# Reading an antibody interface on a TRAM domain-containing protein

The target is a TRAM domain-containing protein, possibly just one domain of it.

Target sequence: MTDRSGTYTVVEPCNDHGTTTLREHPRNSTVHVVEYGDSEVESALSDLDAGTVVRVELEREGRRGNAWRAETAQPVSADPA

The binder is an antibody Fv.

Starting design: VH: QVQLVQSGAEVKKPGSSVKVSCKASGGSIRNRAISWVRQAPGQGLEWMGWILPKSGTTNYAQKFQGRVIITADESSNTAYMELNSLKSEDTAVYYCAKNIRYGRYYDGEIILNRIDIWGQGTMVTVSS VL: DIVLTQTPLSLPVSLGDQASISCRSSQSLLDDDGNNYLHWYLQKPGQSPKLLIYKGSRRASGVPDRFSGSGSGTDFTLKISRVEAEDLGVYFCSQTLSSDQITFGAGTKLELK

Predicted structure:
């Protein structure tokens, strides 16, 4: 499968329909996360505010364009000092 | 590591009500979908309804409409299911369960995905 | 409501056998997004159900590859290539395409001969 992995910024937080919109670094393209590999990934991604930087691994989801499944998600912030 | 922990077993008389709690840990319930599913002894699974805690939107199985109330309290990270006017056939194990949501950002329709986390179940016995 | 019919209702096996369980839906579960909203759960004796397969054929995290799901539309199959003792229990299919009336099949009990 062609995957995308890298660093993204949350542009639109998880909406009432379960979609989170991310912007890819450095290309600045946007992707819509519409599916999650499991509950840990869902938790790691769905509660993030706009502006949060996250590392994700994405796979294309379904037939609709620009829809993606997050297989992993990890916020990039270090532990609080 | 999301986990759902339910309140303990209950014995109830016909005509009374029961309220079962379901506390989540390892993640907020706010952006989740929580279903309630019951299983009578030796029987299959029966979906009762779900809630989207963020909006408070609920959907109930037609069989339980008017008898079931599903709520959520974000501050305690807990969902609740209340079943009123209990009968002996309501004797069952009651499960809370978390559906993964599926996003349909472009048409607004809510479609739930699979249940990936189940609570341990709460036995409710209705007898005289 | 979308009715799910599982066959067989009881499936006696010996350890090491291949097992095959069918779930037939009264309506197509294939959405116009290309996904089938049909999921499989295993309930071992005395336990809560656990997710095995979602969207027809996707294995959940941690599920062994001896489990496979196939089918589309109205006809779905769960296969176990070599049954182990930990696989015994009741298997349920479930649909979430009609999320306002989620339904389950009646279950298939996988048990030793």
């Amino acid at each position: 499968m062609t995957d995308r992995s890298g660093t993204y910024t949350v542009v639109e937080p998880c909406n009432d329909h379960g979609t989170t919109t991310l912007r890819e670094h450095p290309r600045n393209s946007t992707v819509h996360v519409v599916e999650y590999g499991d509950s840990e990934v869902e938790s790691a991604l769905s509660d993030l505010d706009a502006g949060t930087v996250v590392r994700v691994e994405l796979e294309r989801e379904g037939r609709r364009g620009n829809a993606w499944r997050a297989e992993t998600a990890q916020p990039v912030s270090a532990d609080p000092a | 590591q999301v986990q759902l922990v339910q309140s303990g077993a209950e014995v109830k008389k016909p005509g009374s009500s029961v309220k079962v709690s379901c506390k989540a840990s390892g993640g907020s319930i706010r952006n989740r979908a929580i279903s309630w599913v019951r299983q009578a002894p030796g029987q299959g699974l029966e979906w009762m309804g779900w809630i989207l805690p963020k909006s408070g939107t609920t959907n109930y199985a037609q069989k339980f409409q008017g008898r079931v109330i599903i709520t959520a309290d974000e501050s305690s990270n807990t969902a609740y299911m209340e079943l009123n006017s209990l009968k002996s056939e309501d004797t069952a194990v009651y499960y809370c369960a978390k559906n993964i949501r599926y996003g349909r950002y472009y048409d607004g329709e809510i479609i739930l995905n699979r249940i990936d986390i189940w609570g341990q179940g709460t036995m409710v016995t209705v007898s005289s | 409501d979308i009715v799910l019919t599982q066959t067989p209702l009881s499936l006696p096996v010996s350890l090491g056998d291949q097992a095959s369980i069918s779930c037939r839906s009264s309506q197509s579960l294939l959405d116009d997004d290309g996904n089938n909203y049909l999921h499989w759960y295993l309930q071992k004796p005395g336990q809560s159900p656990k997710l095995l397969i979602y969207k027809g054929s996707r294995r959940a995290s941690g599920v062994p590859d001896r489990f496979s799901g196939s089918g589309s539309g109205t006809d779905f199959t769960l296969k176990i290539s070599r049954v182990e003792a930990e696989d015994l229990g009741v298997y349920f299919c479930s649909q979430t395409l009609s999320s306002d009336q989620i339904t389950f099949g009646a279950g298939t009990k996988l048990e030793l001969k």

The site is largely acidic. It spans the Cys14–Thr19 loop, a stretch from His32 to Asp38, a helical face from Ser39 to Asp47, and a patch including Glu61, Arg64 and Arg69.

Binder residues are marked VH or VL and numbered sequentially along each chain; unmarked residues are the target's. Binding has not been measured: every structure and outcome here is a computed prediction. The starting design is the first lead.

## Glutamine in place of VH Arg32, tyrosine in place of VL Asn35

Assuming this design were built, would it bind better than the current lead?

Result: Most likely, yes, and both substitutions are carried forward. VH Gln32 keeps a hydrogen bond to Ser43 but gives up the Asp47 salt bridge. VL Tyr35 still bonds to Glu61, and also packs against Glu61 and Gly62 and bonds to the latter's backbone. Its broad, polar-tipped ring may supply the gain, though neither substitution is tested alone.

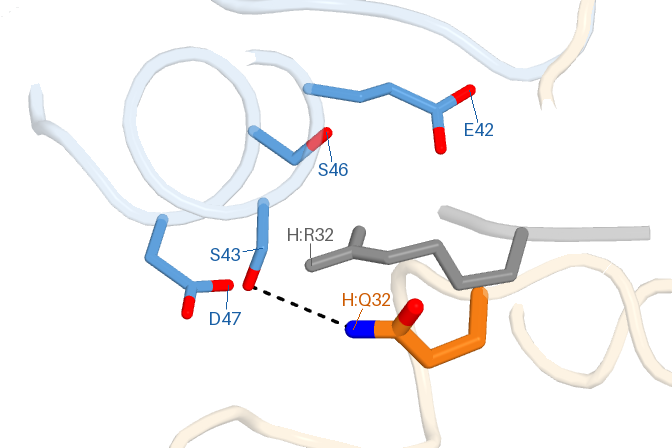
Glutamine in place of VH Arg32 near Ser43 and Asp47, with the old side chain gray, the new orange and target residues blue. Each close-up shows one of several predicted models, with close polar atoms joined by dashes; the discussion ignores those that don't recur across predictions.

## Arginine in place of VH Lys54, proline in place of VH Tyr105

Is the binder improved by this pair?

Result: It appears not; predicted binding is about level, so the current lead stays. VH Arg54 packs against Asp16, which lysine only grazed, while VH Pro105 gives up tyrosine's packing on Arg64. The effects may cancel, or both may be small.

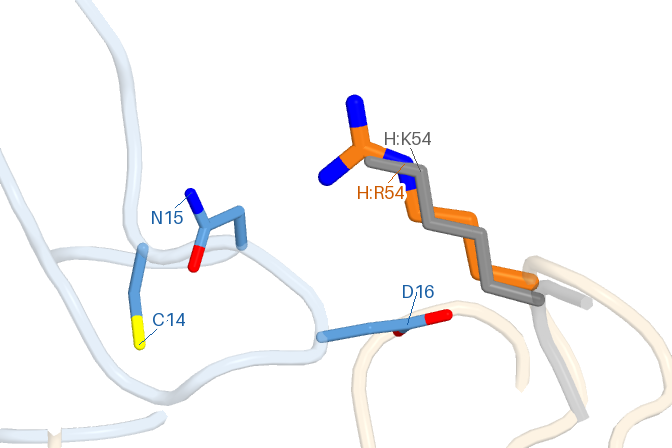
Arginine in place of VH Lys54, near Cys14, Asn15 and Asp16.

## Proline in place of VH Arg114, tyrosine in place of VH Asp116

Would these substitutions hurt the binder's hold on the target?

Result: Yes, they are predicted to hurt badly. In the current lead, VH Arg114 pairs with Glu35 and bonds to the Tyr36 and Gly37 backbone, while VH Asp116 bonds to Ser39's backbone and side chain. The model cannot place this design reliably, plausibly because both polar anchors are gone.

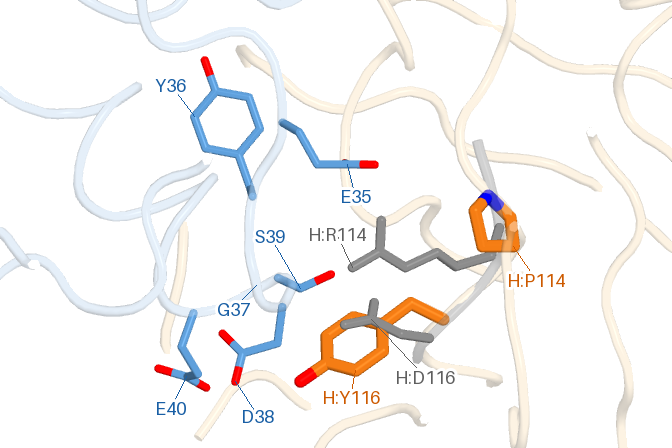
Proline in place of VH Arg114 and tyrosine in place of VH Asp116, laid onto the earlier pose near Glu35 and Ser39.

## Proline in place of VH Leu52, valine in place of VH Tyr105, arginine in place of VH Asn113

Is the interaction likely to be reinforced by this set?

Result: No, it is likely undermined. VH Pro52 loses the packing on Asp16, and VH Val105 rests on His32 instead of Arg64. VH Arg113 loses asparagine's hydrogen bond to Glu35 and finds no lasting partner, despite its complementary charge.

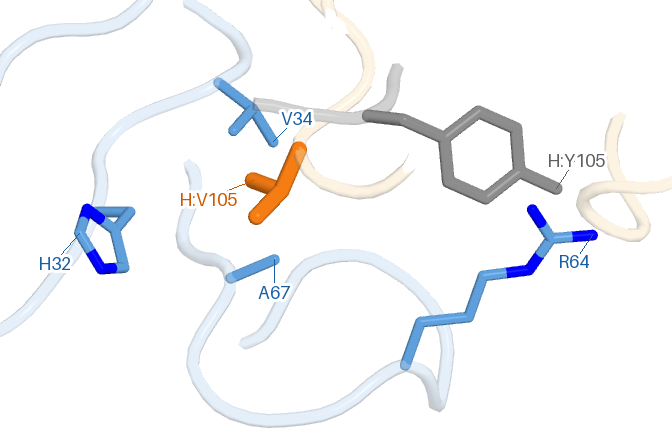
Valine in place of VH Tyr105, near His32 and Arg64.

## Tyrosine in place of VH Ile117, valine in place of VL Tyr35

Does this pair compromise binding?

Result: Yes, predicted binding is severely compromised. VH Tyr117 packs on Ser39 as isoleucine did. VL Val35, short and without a hydroxyl, loses the packing and hydrogen bonds at Glu61 and Gly62, the more visible explanation.

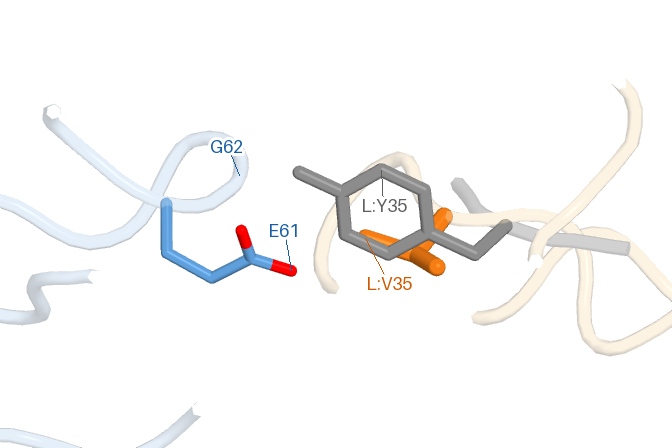
Valine in place of VL Tyr35, near Glu61 and Gly62.

## Tryptophan in place of VH Gly26, lysine in place of VH Arg101, phenylalanine in place of VH Tyr106

Would this design, if built, outdo the current lead?

Result: Most likely, yes, and it becomes the current lead. VH Trp26 adds a hydrogen bond to Ser43. VH Lys101 still bonds to the Asn15 backbone and packs on Asp16, but trades salt bridges with Asp16 and Glu42 and a bond to Ser46 for packing on Gly18 and Glu42. VH Phe106 loses tyrosine's contact with His32. These mixed changes do not clearly explain the gain.

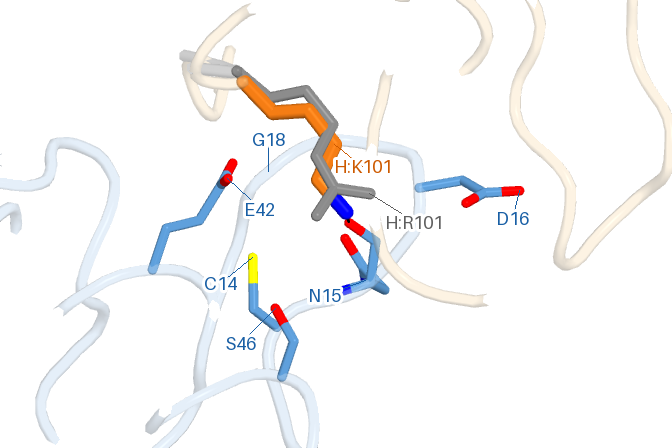
Lysine in place of VH Arg101, near Asn15, Asp16, Gly18 and Glu42.

## Threonine in place of VH Asn31, asparagine in place of VH Lys101

Do these substitutions improve the binder?

Result: It appears not; predicted binding worsens sharply. VH Thr31 loses the hydrogen bonds to Asp47 and the Ser46 backbone. VH Asn101 keeps only its backbone bond to Glu42, probably being too short to span Asn15 to Gly18.

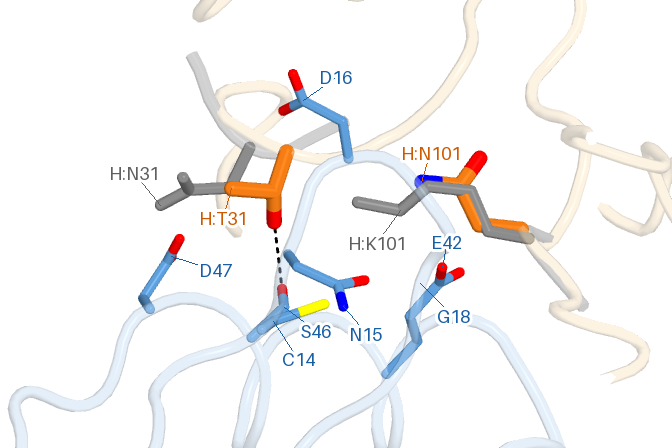
Threonine in place of VH Asn31 and asparagine in place of VH Lys101, near Asp16, Glu42, Ser46 and Asp47.

## Leucine in place of VH Tyr102, arginine in place of VL Tyr54

Would this pair weaken the binder's grip?

Result: Yes, a large loss is predicted. VH Tyr102 lies across Val34, Glu35 and Glu61, whereas leucine covers only Glu35. VL Arg54 replaces a hydrogen bond to Arg69 with a nearby positive charge that may repel it.

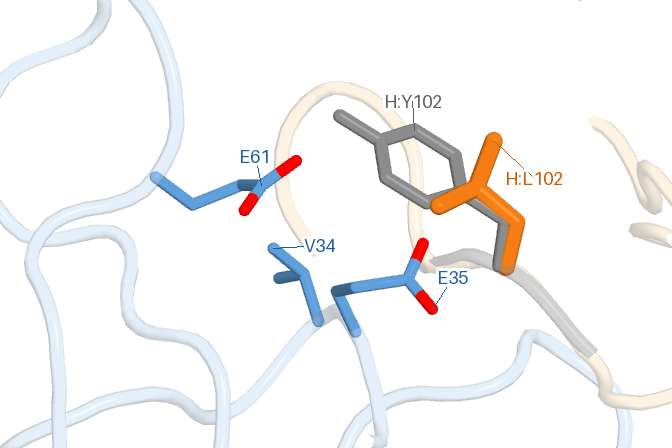
Leucine in place of VH Tyr102, near Val34, Glu35 and Glu61.

## Glycine in place of VH Trp26, arginine in place of VH Ser28

Are these substitutions likely to reinforce the interaction?

Result: Yes, it is likely reinforced, and both are carried forward. Restoring VH Gly26 removes the bond to Ser43, so tryptophan seems dispensable. VH Arg28 keeps the backbone bond to Asp47 and adds packing against it. Its charge may suit this acidic helix, although no salt bridge appears.

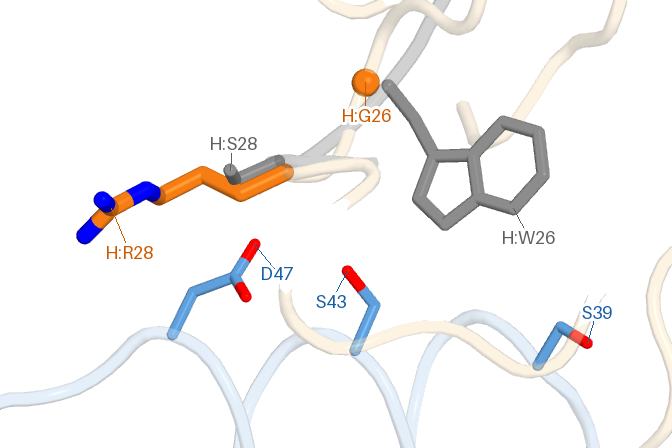
Glycine in place of VH Trp26 and arginine in place of VH Ser28, near Ser43 and Asp47.

## Lysine in place of VH Asn113, asparagine in place of VL Asp33, serine in place of VL Tyr54

Is binding compromised by this set?

Result: Yes, according to the prediction. VH Lys113, like arginine earlier, loses the Glu35 hydrogen bond, suggesting that a short polar side chain fits better. VL Asn33 only brushes Gly62 and Arg64, and VL Ser54 loses tyrosine's already faint contacts.

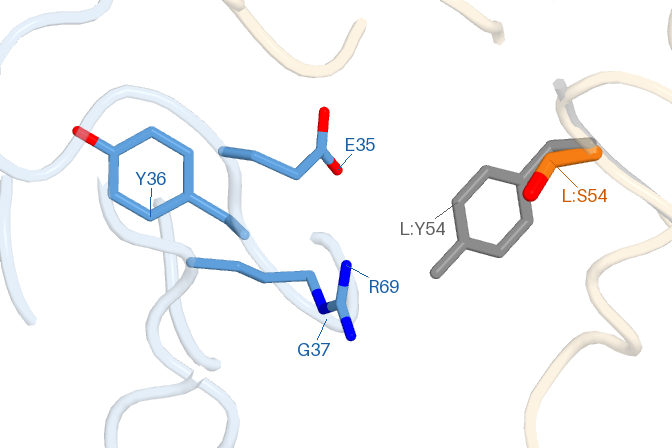
Serine in place of VL Tyr54, near Glu35, Tyr36, Gly37 and Arg69.

## Tyrosine in place of VH Lys101, histidine in place of VH Glu109

If made, would this design beat the current lead?

Result: Probably not; it should fall far short. VH Lys101 engages Asn15, Asp16 and Glu42, while VH Glu109 only skims His17. A bulky, uncharged ring may fit poorly between those acidic residues, but no dependable pose emerges to check this.

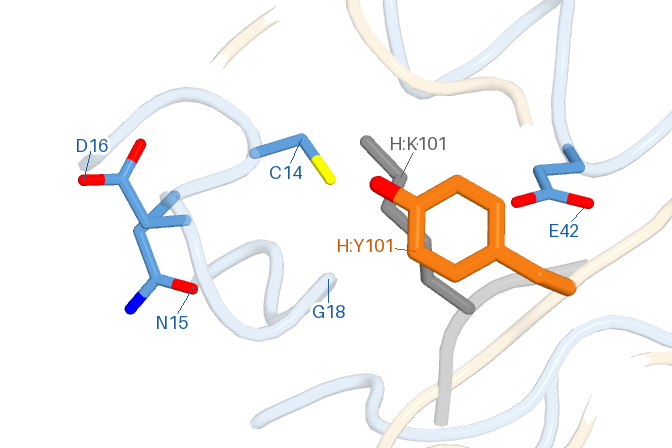
Tyrosine in place of VH Lys101, near Asn15, Asp16 and Glu42.

## Glycine in place of VH Lys98, leucine in place of VH Tyr102, alanine in place of VH Tyr105

Does this set make a better binder?

Result: It appears not; modelled binding is far weaker. VH Gly98 has no side chain to pair with Glu42 or bond to Ser39. VH Leu102 loses the ring's packing on Val34, Glu35 and Glu61, and VH Ala105 gives up only a light touch on Arg64.

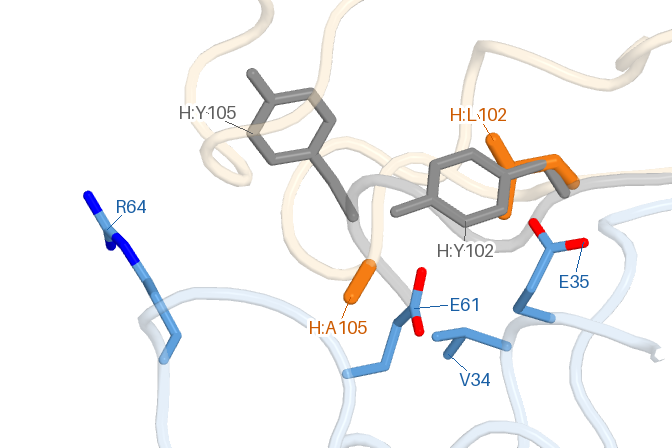
Leucine in place of VH Tyr102 and alanine in place of VH Tyr105, near Val34, Glu35, Glu61 and Arg64.

## Isoleucine in place of VH Lys54, arginine in place of VL Tyr54, proline in place of VL Arg58

Would these substitutions hurt how the binder sticks?

Result: Yes, they are predicted to hurt. VL Pro58 loses salt bridges with Glu35 and Glu61. VL Arg54 gains one with Glu35 but sits near the like-charged Arg69, and apparently cannot compensate. VH Ile54 grazes Asp16, as lysine did.

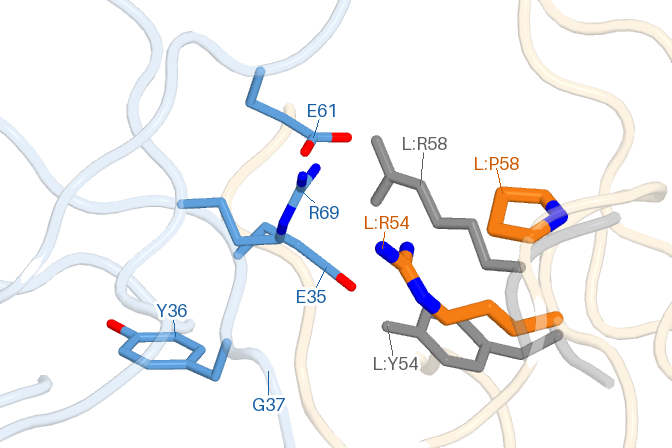
Arginine in place of VL Tyr54 and proline in place of VL Arg58, near Glu35, Glu61 and Arg69.

## Threonine in place of VH Ile100, leucine in place of VH Tyr102, glutamate in place of VH Asp107

Is this set likely to strengthen the interaction?

Result: No, it likely weakens it. The smaller VH Thr100 loses packing on Tyr36, Asp38 and Ser39, and VH Leu102 again fails to cover tyrosine's patch. VH Glu107 loses a marginal contact with His17.

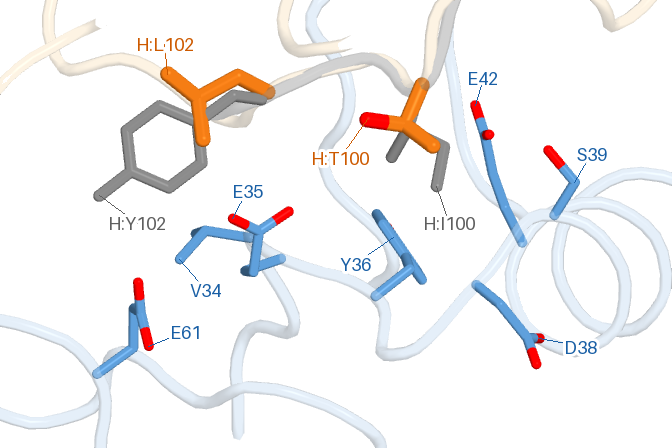
Threonine in place of VH Ile100 and leucine in place of VH Tyr102, near Val34, Glu35, Tyr36 and Ser39.

## Lysine in place of VH Arg114, glutamate in place of VL Asp32, leucine in place of VL Tyr54

Do these substitutions compromise binding?

Result: Yes, heavily, the model predicts. VH Lys114 keeps the Tyr36 backbone bond but loses Glu35 and Gly37. Arginine's branched tip can serve several partners at once, so charge alone seems insufficient. The VL substitutions alter only glancing contacts.

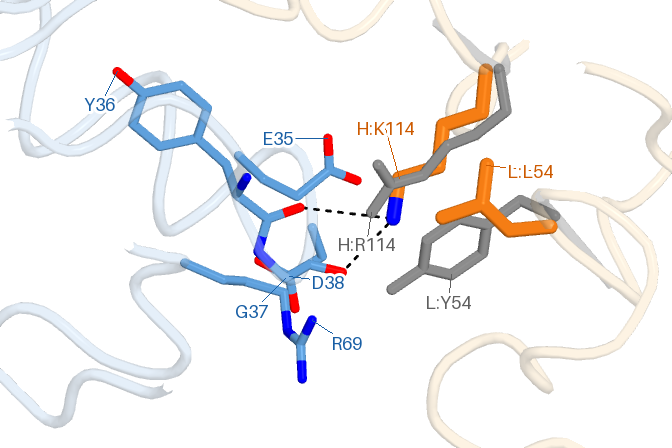
Lysine in place of VH Arg114 and leucine in place of VL Tyr54, near Glu35, Tyr36 and Gly37.

## Glutamate in place of VH Tyr102, serine in place of VH Asp116

Assuming it were built, would this design surpass the current lead?

Result: Probably not; it is expected to trail by a wide margin. VH Glu102 gains a salt bridge with Arg64, but loses the ring's packing and puts negative charge beside Glu35. VH Ser116 loses the hydrogen bonds to Ser39.

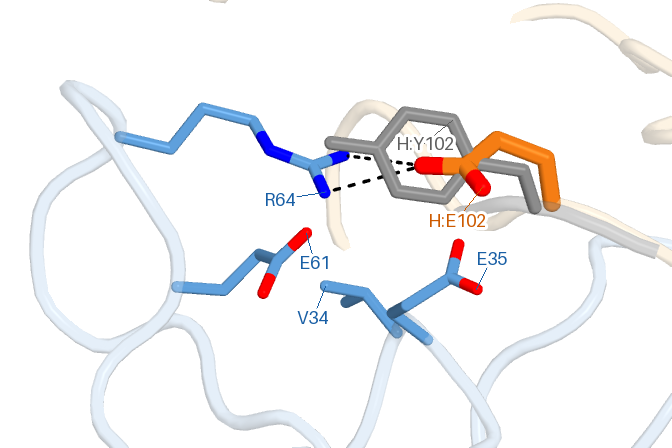
Glutamate in place of VH Tyr102, near Glu35 and Arg64.

## Glutamate in place of VH Gly27, threonine in place of VH Gly108, arginine in place of VH Asp116

Is the binder improved by this set?

Result: It appears not; predicted binding drops steeply. With no trustworthy pose, the reasons are tentative. Arginine cannot accept hydrogen bonds from Ser39 as VH Asp116 can. VH Glu27 could bring negative charge near Asp47, and VH Thr108 could disturb glycine's backbone bond to His17.

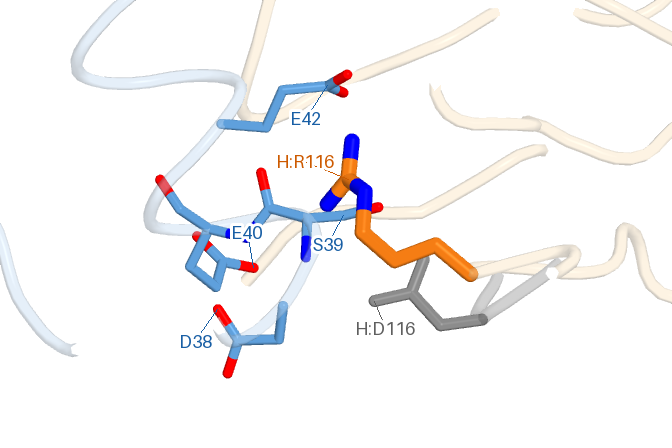
Arginine in place of VH Asp116, laid onto the earlier pose near Asp38, Ser39 and Glu40.

## Glycine in place of VH Phe106, histidine in place of VL Tyr35

Would this pair hurt the binder's hold?

Result: No, little effect is predicted, and the current lead stays. VH Gly106 loses the ring's packing on His32 and Val34. VL His35 exchanges packing on Glu61 and Gly62 and a bond to the Gly62 backbone for a hydrogen bond to Glu61, suggesting another polar ring can serve here.

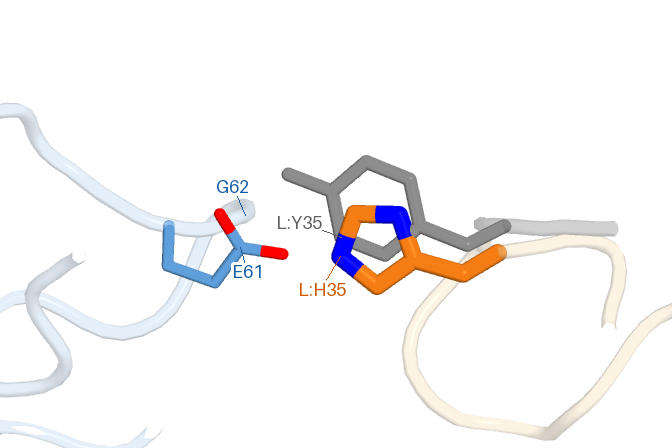
Histidine in place of VL Tyr35, near Glu61 and Gly62.

## The final design

The best design carries VH Arg28, Gln32, Lys101 and Phe106, and VL Tyr35. It is predicted to bind far better than the start, with a confidently modelled interface.

Final sequence: VH: QVQLVQSGAEVKKPGSSVKVSCKASGGRIRNQAISWVRQAPGQGLEWMGWILPKSGTTNYAQKFQGRVIITADESSNTAYMELNSLKSEDTAVYYCAKNIKYGRYFDGEIILNRIDIWGQGTMVTVSS VL: DIVLTQTPLSLPVSLGDQASISCRSSQSLLDDDGYNYLHWYLQKPGQSPKLLIYKGSRRASGVPDRFSGSGSGTDFTLKISRVEAEDLGVYFCSQTLSSDQITFGAGTKLELK

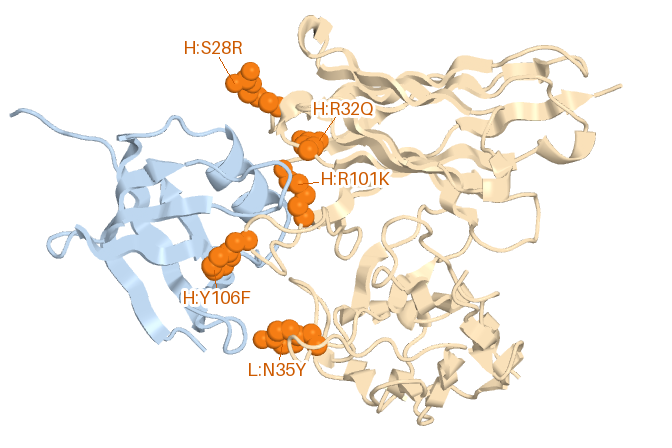
The final complex, with the target pale blue, the binder pale orange and side chains that differ from the start as orange spheres.

## What this target wants

Because substitutions come in groups, preferences at single positions are inferences.

Around Glu35 and Glu61, the predictions favor arginine at VH 114 and VL 58, a short polar asparagine at VH 113, a broad tyrosine ring at VH 102, and a polar ring at VL 35.

Along the helix, they favor VH Asp116 and VH Lys98 bonding to Ser39, with the lysine also pairing with Glu42 and VH Ile100 packing alongside. VH Asn31 and VH Arg28 engage the Asp47 end. VH 101 suits a long, positive side chain that reaches the Asp16 loop. VH 105 and VH 106 look more forgiving.

The predictions argue against shrinking these anchors, replacing them with proline, or adding like charge beside Glu35 or Arg69. Positive charge alone is not enough on this acidic surface: each side chain also needs the reach and shape to meet its partners.